The target was a GT-D fold-like domain-containing protein from Bacillaceae: MKQLTTEQVIHAIRTAVENKAPLSLVRIGDGENIVLAQQSVWPLKRIYQETWAKKAKKGKKGIFLPDIHLRNHMVKAVKNADIVGLLPNNDQKINAPSYLKRPLTNKIFAHFKLSPKVTCDATVMRECADNKHFWEIFRGKKILVMYEQAELWAEVLKRKYGVNVTMAIPFTHYNQLQSSMKTIQKSKQTFDVALLACGVNSVPLAYEIVRRTGKVAIDFGKPAKFMVLSH

The starting binder was a nanobody (VHH): QVQLQESGGGLVQSGGSLRLSCAASRNDVDIEWIGWYRQAPGNQRELVASIRHNGITRYVDSVKGRFTISRDIAENTVYLQMNSLNPEDTAVYYCKGLIFFRGQFNAYWGKGTQVTVSS

Computed backbone of the complex, before any changes:
């Protein structure tokens, strides 16, 4: 298992984009851990004690718990990813109890026999978003964005970073995955890279986009929300 | 440090078969993607087949059904089986690998192997 620095992550993405080769980057935080833990390392009764899970039962967080199909979809996505973002043992960046972070990830990965060869910090995109070399990758490239407020995010990316967003898909819930993938696959010539800010759903989306289109798909995460709010 | 080497090219009659190999010079590298390209004289180099680390293959239409890309994980080698060859398949064939080595993800090209299909 090799943990990449932020600069090595940027370089890997650049290499894939420049060579028109497939690459998926997925990230495992506390929300992803809760979905992955369902009936694997925690019983559902234990899952529902978590504040995050209570919100997800009500349809917040882009899913309805319980969802074992989504859990299995995420397992497949992690297994097939090129880079997996993991929280460090002493993460201070994510506002969640420590037991929901790396310790839970370790139990989940042991249970499913997941052994990523290449990893990075799960919060890597916070540094990438502030790094001009990251945004330079997309110069002259066509970008798909997926986010709850995809059109607003696209406008921010165009205005502030000069990114050519050619496709923006609003995405709020896992039940949109199949219809969104039909649209994406039909229009695969309209983009080179997908930036995904769909919560836990970015994990299966990255997998499916790369699997079905052979493009680059990046689980971008929370910086998209910060960009839209500060617009 | 990391090199790719093609082999298996040669002269074959129309309708014949060839099997190309692409081997990495090291067994401690992570090959994420291999693409086979070909270049006929006067043309640009074109991708014809690829295989990703998870076994997903892709082909251009002109070779689909005739060419098969496969991987031997134990030998760290990728193969291109070319059947029903015709003179239009004559080209220098190159492999390109996208490889993680020592935390760096880079593209590596082989030197190429000539395939000649006589009519």
């Amino acid at each position: 298992m090799k943990q990449l620095t932020t600069e090595q992550v940027i370089h890997a993405i650049r290499t894939a984009v420049e060579n028109k080769a497939p690459l998926s980057l997925v990230r495992i935080g506390d929300g992803e851990n809760i979905v992955l833990a369902q009936q694997s390392v925690w019983p559902l009764k234990r899952i529902y004690q978590e504040t995050w899970a209570k919100k997800a039962k009500k349809g917040k967080k882009g899913i309805f718990l319980p969802d074992i199909h989504l859990r299995n979809h995420m397992v497949k996505a992690v297994k097939n990813a090129d880079i997996v973002g993991l929280l460090p043992n002493n993460d201070q960046k994510i506002n969640a109890p420590s037991y929901l972070k790396r310790p839970l990830t370790n139990k989940i990965f042991a249970h499913f026999k997941l052994s990523p060869k290449v990893t990075c910090d799960a919060t890597v995109m916070r540094e990438c978003a502030d790094n001009k070399h990251f945004w330079e990758i997309f110069r002259g490239k066509k970008i798909l964005v997926m986010y709850e407020q995809a059109e607003l995010w696209a406008e921010v990316l165009k205005r502030k970073y000069g990114v050519n967003v050619t496709m923006a898909i609003p995405f709020t819930h896992y039940n949109q995955l199949q219809s969104s993938m039909k649209t994406i696959q039909k229009s695969k010539q309209t983009f080179d890279v997908a930036l995904l800010a769909c919560g836990v759903n970015s994990v299966p989306l990255a997998y499916e986009i790369v699997r079905r289109t052979g493009k680059v798909a990046i689980d971008f995460g929370k910086p998209a929300k910060f960009m839209v709010l500060s617009h | 440090q990391v090199q790719l080497q093609e082999s298996g090219g040669g002269l074959v009659q129309s309708g014949g078969s060839l099997r190309l190999s692409c081997a990495a010079s090291r067994n401690d590298v992570d090959i994420e993607w291999i693409g086979w390209y070909r270049q006929a004289p006067g043309n640009q180099r074109e991708l014809v087949a690829s295989i990703r680390h998870n076994g997903i293959t892709r082909y251009v239409d002109s070779v689909k059904g005739r060419f098969t890309i496969s991987r031997d994980i134990a030998e760290n080698t990728v193969y291109l089986q070319m059947n029903s060859l015709n003179p239009e398949d004559t080209a220098v064939y190159y492999c390109k690998g996208l490889i993680f080595f020592r935390g760096q993800f880079n593209a590596y090209w082989g030197k190429g192997t000539q395939v000649t299909v006589s009519s």

Residues are numbered sequentially along each chain, not by an antibody scheme. All structures and effects on binding were computed rather than measured.

The modelled site combined helices with neighbouring loops and strands. In the binder's CDR3, Phe100 and Phe105 covered a largely nonpolar patch around target Ala12, Asn106 hydrogen-bonded to target His11, and Lys96 and Leu98 met target Asn19. In CDR2, Arg52, His53 and Asn54 formed a polar network with target Ser24, Asn80 and Asp82. In CDR1, Trp33 lay against target Ala21 and Pro22, while Asp30 made a salt bridge with target Lys117. Each mutant was built on the working design, the best one so far, and compared with it.

## Asn54Gly

The binder was modified through Asn54Gly, and its predicted affinity fell sharply. In CDR2, Asn54 had rested against target Asn80 and hydrogen-bonded to it. Glycine has no side chain to offer and also loosens the backbone. Either effect could have mattered, but the mutant could not be placed reliably on the target, so the cause remained an inference. Asn54 was kept.

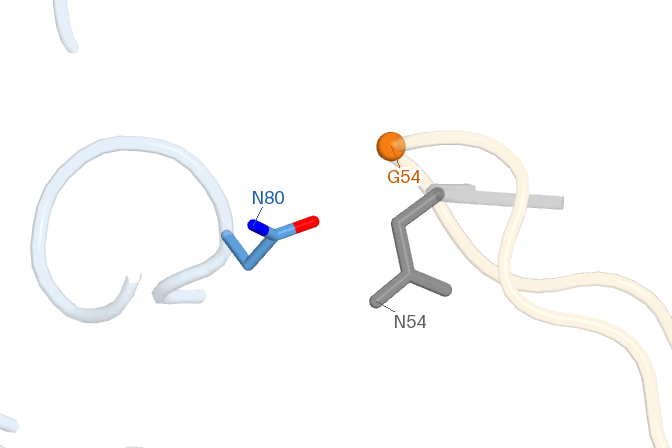
Asn54Gly beside target Asn80, with the old side chain gray, the new residue orange and the target's residues blue. Here and below, any dashes link polar atoms that lie close in one sampled model; a bond that most other predictions lack is treated as absent in the text.

## Asn106Asp

According to the prediction, Asn106Asp made the binder about as good at holding the target as before. Aspartate has nearly the shape of asparagine, and it preserved the hydrogen bond from CDR3 to target His11. Elsewhere, binder Asn54 lost its packing against target Asn80. The added charge brought no clear benefit, and the working design stayed as it was.

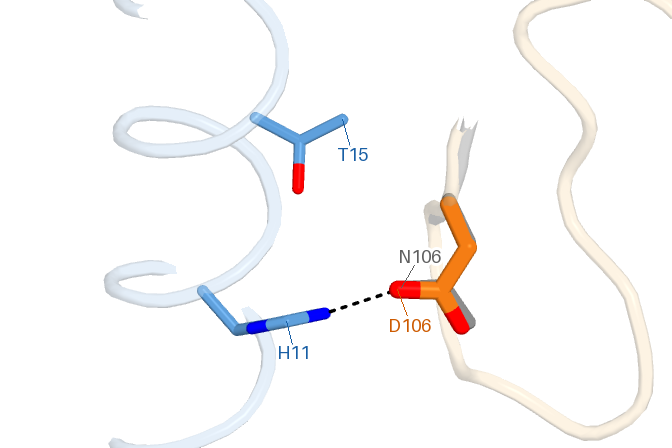
Asn106Asp with target His11 and Thr15.

## Asp30Asn, Phe100Ser, Phe105Leu and Asn106Arg

Relative to the working design, the mutant with Asp30Asn, Phe100Ser, Phe105Leu and Asn106Arg was predicted to bind far worse. Binder position 30 lost its salt bridge to target Lys117, position 100 its packing against target Leu4, Ala12, Ile83 and Val118, and position 106 its hydrogen bond to target His11. The nanobody sat differently, with Leu105 now against target Phe226 and Leu229. Removing several anchors probably undid the original fit, though no single change could be blamed. The set was dropped.

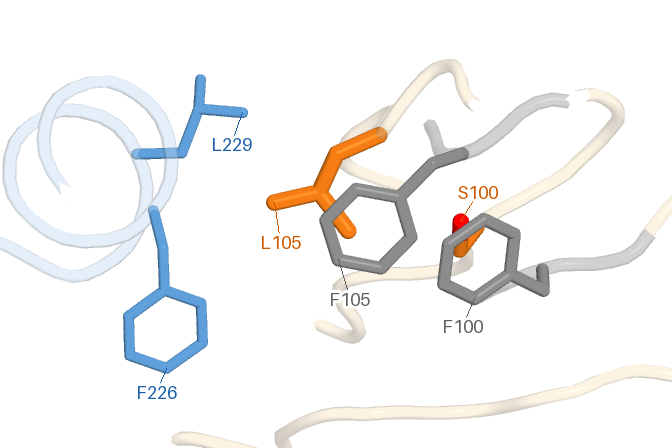
Phe105Leu and Phe100Ser with target Phe226 and Leu229, the old binder laid onto the new pose.

## Asn106Leu

Carrying Asn106Leu, the binder was greatly impaired in predicted binding. Leucine is close to asparagine in size, but its side chain cannot hydrogen-bond to target His11, and no convincing complex emerged. Since aspartate had been tolerated, this suggested that the position needed a polar partner for the histidine. The change was rejected.

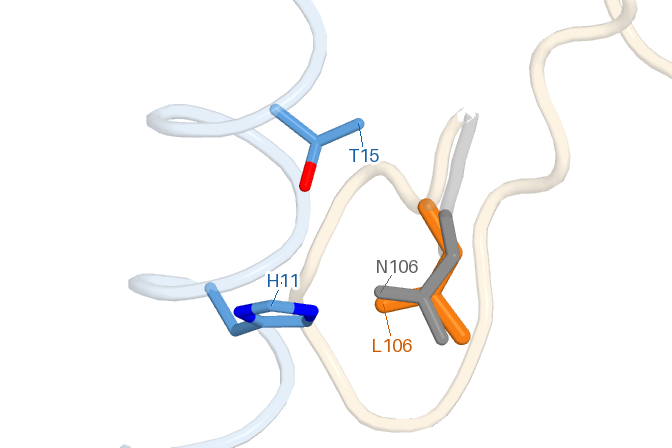
Asn106Leu laid onto the earlier design's pose, with target His11 and Thr15.

## Phe105Leu

With Phe105Leu as the only change, the binder's computed affinity rose. This CDR3 residue kept its backbone hydrogen bonds to target His11 and Thr15 and its packing against target Ala12 and Thr15. It gave up contact with target Ala16, and binder Leu98 lost its packing against target Ala21.

Those losses did not explain the gain, although the smaller leucine may have fitted the helix surface more easily. The mutant became the working design, showing that a useful change can lie hidden in a poor combination.

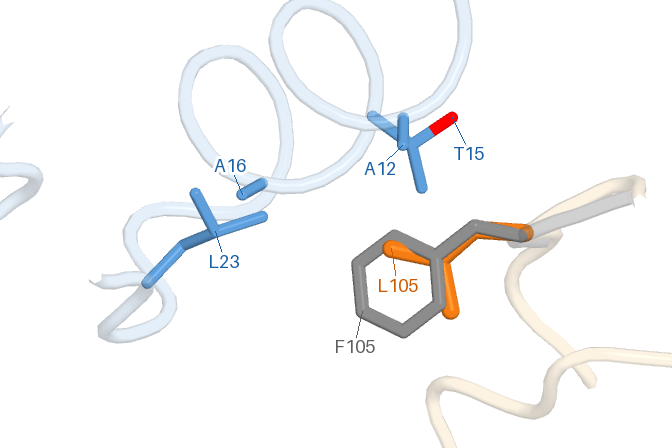
Phe105Leu with target Ala12, Thr15, Ala16 and Leu23.

## Trp33Ile, Ile56Asp, Arg58Ile and Phe100Leu

Together, Trp33Ile, Ile56Asp, Arg58Ile and Phe100Leu were predicted to make the binder much worse at holding the target. Trp33 had covered target Ala21 and Pro22, and Phe100 had covered target Leu4, Ala12 and Val118. In CDR2, Ile56 had leaned on target Arg211, while Arg58 hydrogen-bonded to that residue's backbone. Shrinking two aromatic side chains while altering CDR2 may have removed too much packing, but there was no dependable structure to check. The working design was retained.

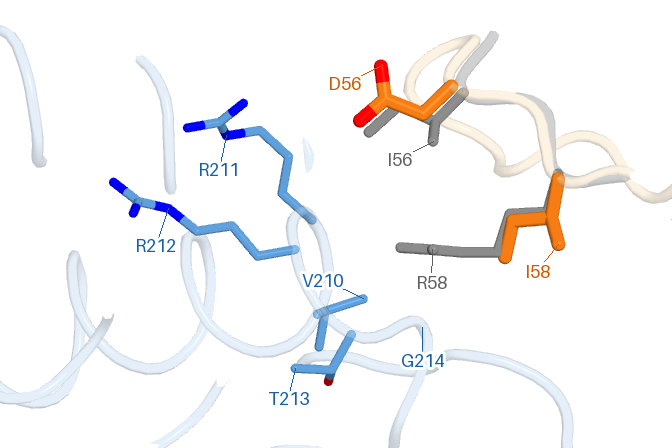
Arg58Ile and Ile56Asp laid onto the earlier design's pose, with target Val210 through Gly214.

## Ala107Met

Relative to the working design, the Ala107Met mutant was expected to bind about the same. In CDR3, Ala107 had only grazed target Thr15 and Asn19, whereas the longer methionine settled against that asparagine. A nonpolar side chain may gain little from meeting a polar loop residue, and the change was not adopted.

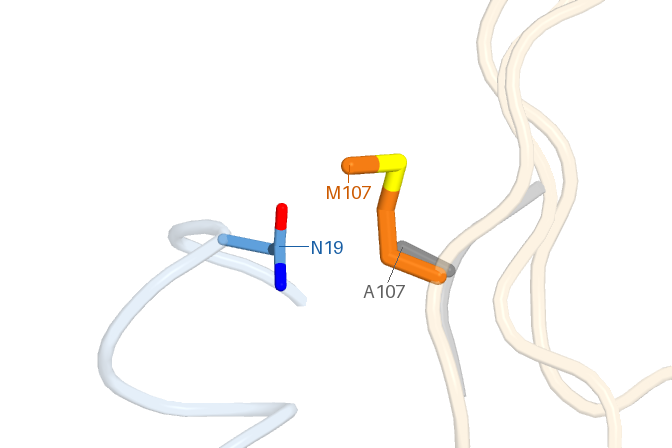
Ala107Met with target Asn19.

## Gly103Leu

Carrying Gly103Leu, the binder was improved in modelled binding. In CDR3, Gly103 had scarcely reached target Lys2, Leu4 and Gln8. Leucine packed against all of them, and binder Asp30 gained a salt bridge to target Lys2.

The new side chain probably filled unused space, meeting the target's leucine and the carbon-rich stems of its lysine and glutamine. This mutant became the working design.

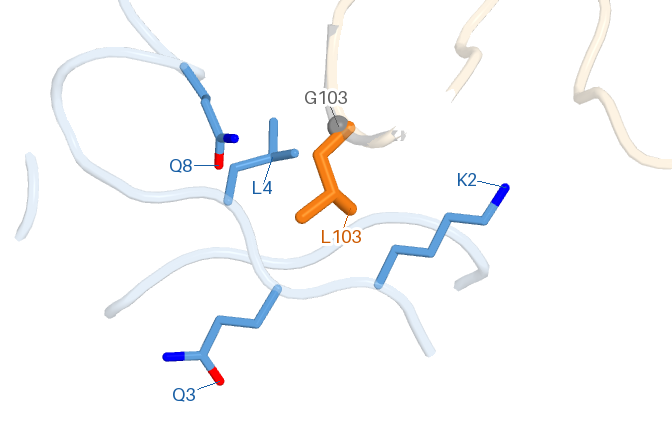
Gly103Leu with target Lys2, Gln3, Leu4 and Gln8.

## Asp28Ser, Arg58Gln, Phe100Leu and Leu105Phe

The binder was modified through Asp28Ser, Arg58Gln, Phe100Leu and Leu105Phe, and its predicted affinity dropped steeply. Where Phe100 had packed against target Leu4, Ala12 and Val118, leucine only brushed target Lys2 and Val118. Binder Ser28 made no lasting contact, Gln58 made only faint ones, and Phe105 reversed an earlier gain. The salt bridge from binder Asp30 to target Lys117 also disappeared, as did the bond from binder His53 to the backbone of target Asn80. Poorer packing plausibly contributed, and none of the changes was kept.

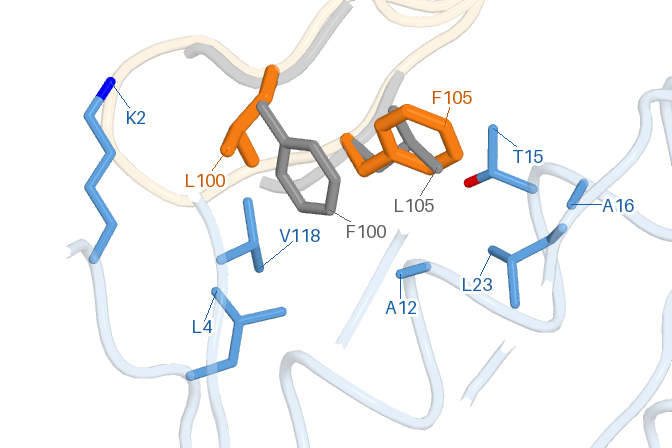
Leu105Phe and Phe100Leu with target residues including Leu4, Ala12, Thr15 and Val118.

## Asp28Val, Lys96Arg, Phe100Leu and Asn106Phe

According to the prediction, Asp28Val, Lys96Arg, Phe100Leu and Asn106Phe left the binder far less able to hold the target. Asp28 had been peripheral, but Lys96 had hydrogen-bonded to target Asn19, and Asn106 to target His11. No trustworthy arrangement was found for the mutant. A nonpolar residue at 106 and the missing ring at 100 were both plausible causes, neither isolated here. The set was discarded.

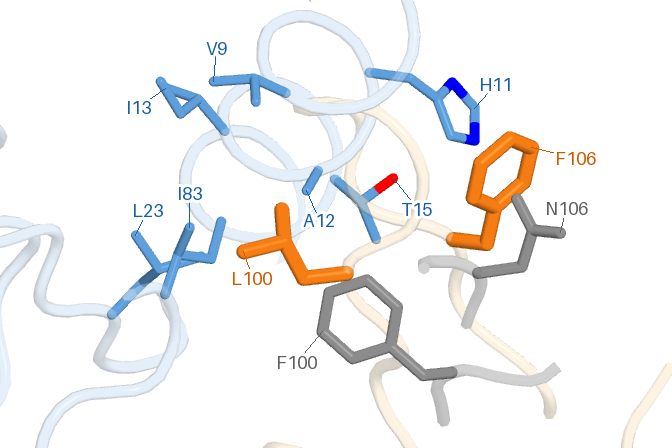
Phe100Leu and Asn106Phe laid onto the earlier design's pose, with target residues including His11, Ala12, Thr15 and Ile83.

## Glu32Ala, Ile56Asp, Asn106Asp and Ala107Val

Against the working design, the mutant with Glu32Ala, Ile56Asp, Asn106Asp and Ala107Val was predicted to bind better. In CDR1, Glu32 had held a negative charge near target Asp82, and alanine removed it. Binder Asp56 made lighter contact with target Arg211 than isoleucine had, Asp106 kept the hydrogen bond to target His11, and Val107 still only skimmed target Thr15 and Asn19.

Relief of charge repulsion was a reasonable explanation, but Glu32Ala was never tried alone, so the credit belonged to the group. All four changes entered the working design.

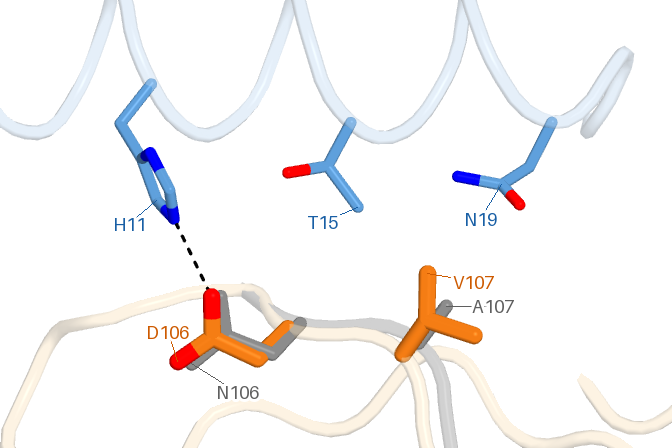
Asn106Asp and Ala107Val with target His11, Thr15 and Asn19.

## Asp106Glu

Carrying Asp106Glu, the binder was essentially unchanged in computed binding. The longer glutamate kept the hydrogen bond to target His11 and added packing against it. Hydrogen bonding therefore seemed to matter more here than exact length. Asp106 stayed.

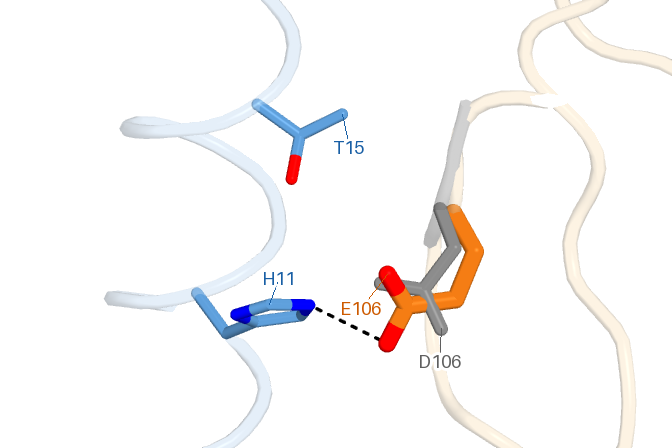
Asp106Glu with target His11 and Thr15.

## Arg58Gln, Leu98Ala, Leu103Pro and Asp106Glu

When the binder received Arg58Gln, Leu98Ala, Leu103Pro and Asp106Glu, its predicted affinity fell. Ala98 lost leucine's packing against target Thr15 and Asn19, and Gln58 made only glancing contact with target Thr213 and Gly214. Pro103 and Glu106 kept their predecessors' partners. Elsewhere, binder Arg52 lost its hydrogen bond to target Ser24, and binder Phe100 traded packing against target Leu4 for a backbone bond to target Lys2. The losses apparently outweighed the gains, though their shares could not be separated, and the mutant was set aside.

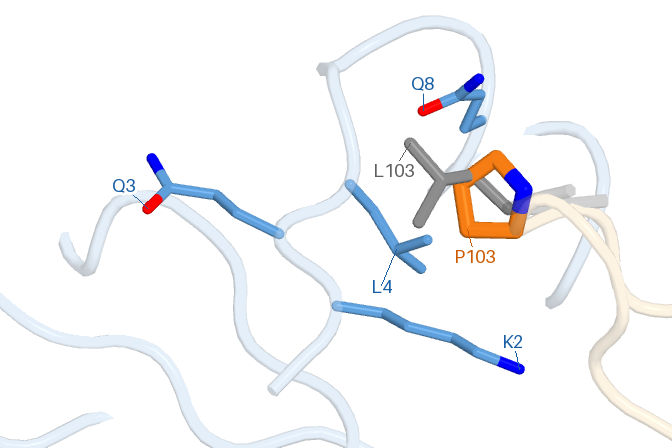
Leu103Pro with target Lys2, Gln3, Leu4 and Gln8.

## Gln104Arg

In the prediction, Gln104Arg made the binder neither clearly better nor worse at holding the target. Like glutamine, arginine at this CDR3 position lay against target His11, and it added a hydrogen bond there. Meanwhile, binder Phe100 lost its packing against target Leu4, which may have offset the new bond. Gln104 was retained.

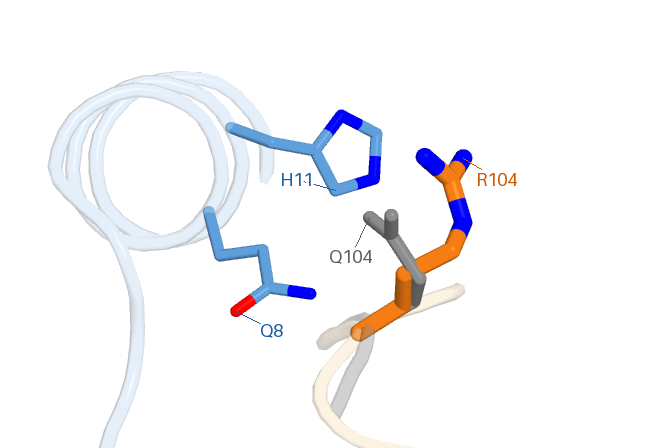
Gln104Arg with target Gln8 and His11.

## The resulting design

The best design carried Glu32Ala, Ile56Asp, Gly103Leu, Phe105Leu, Asn106Asp and Ala107Val. Its interface was modelled with confidence, and it was predicted to bind far better than the starting nanobody.

Its sequence was: QVQLQESGGGLVQSGGSLRLSCAASRNDVDIAWIGWYRQAPGNQRELVASIRHNGDTRYVDSVKGRFTISRDIAENTVYLQMNSLNPEDTAVYYCKGLIFFRLQLDVYWGKGTQVTVSS

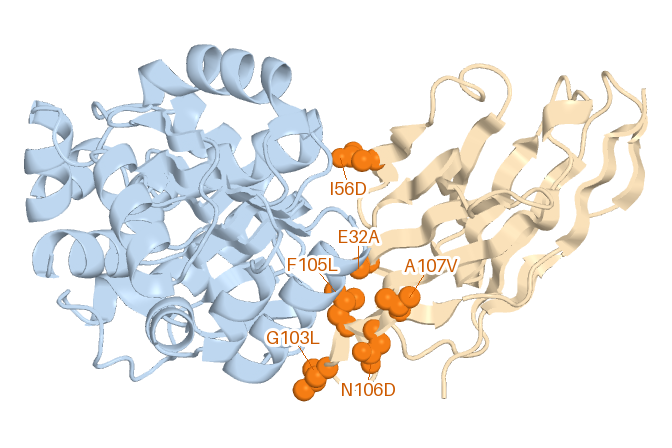
The whole final complex, with the target pale blue, the binder pale orange and the side chains that differ from the start as orange spheres.

Against this target, the predictions favored nonpolar CDR3 side chains over target Leu4, Ala12, Thr15 and Val118: phenylalanine at binder position 100 and leucines at 98, 103 and 105. The evidence was most direct at 103 and 105. Position 106 suited a hydrogen-bonding partner for target His11, whether asparagine, aspartate or glutamate.

Around that patch, the favored designs kept binder Arg52, His53 and Asn54 at target Asn80 and Asp82, Trp33 on target Ala21 and Pro22, Lys96 at target Asn19, and an acidic Asp30 near target Lys2 and Lys117. A small neutral residue at binder position 32 may also have helped beside target Asp82.

The predictions argued most clearly against glycine at binder position 54 and leucine at 106. Replacing Phe100 also looked risky, since every mutant lacking it fared far worse, although each carried other changes too.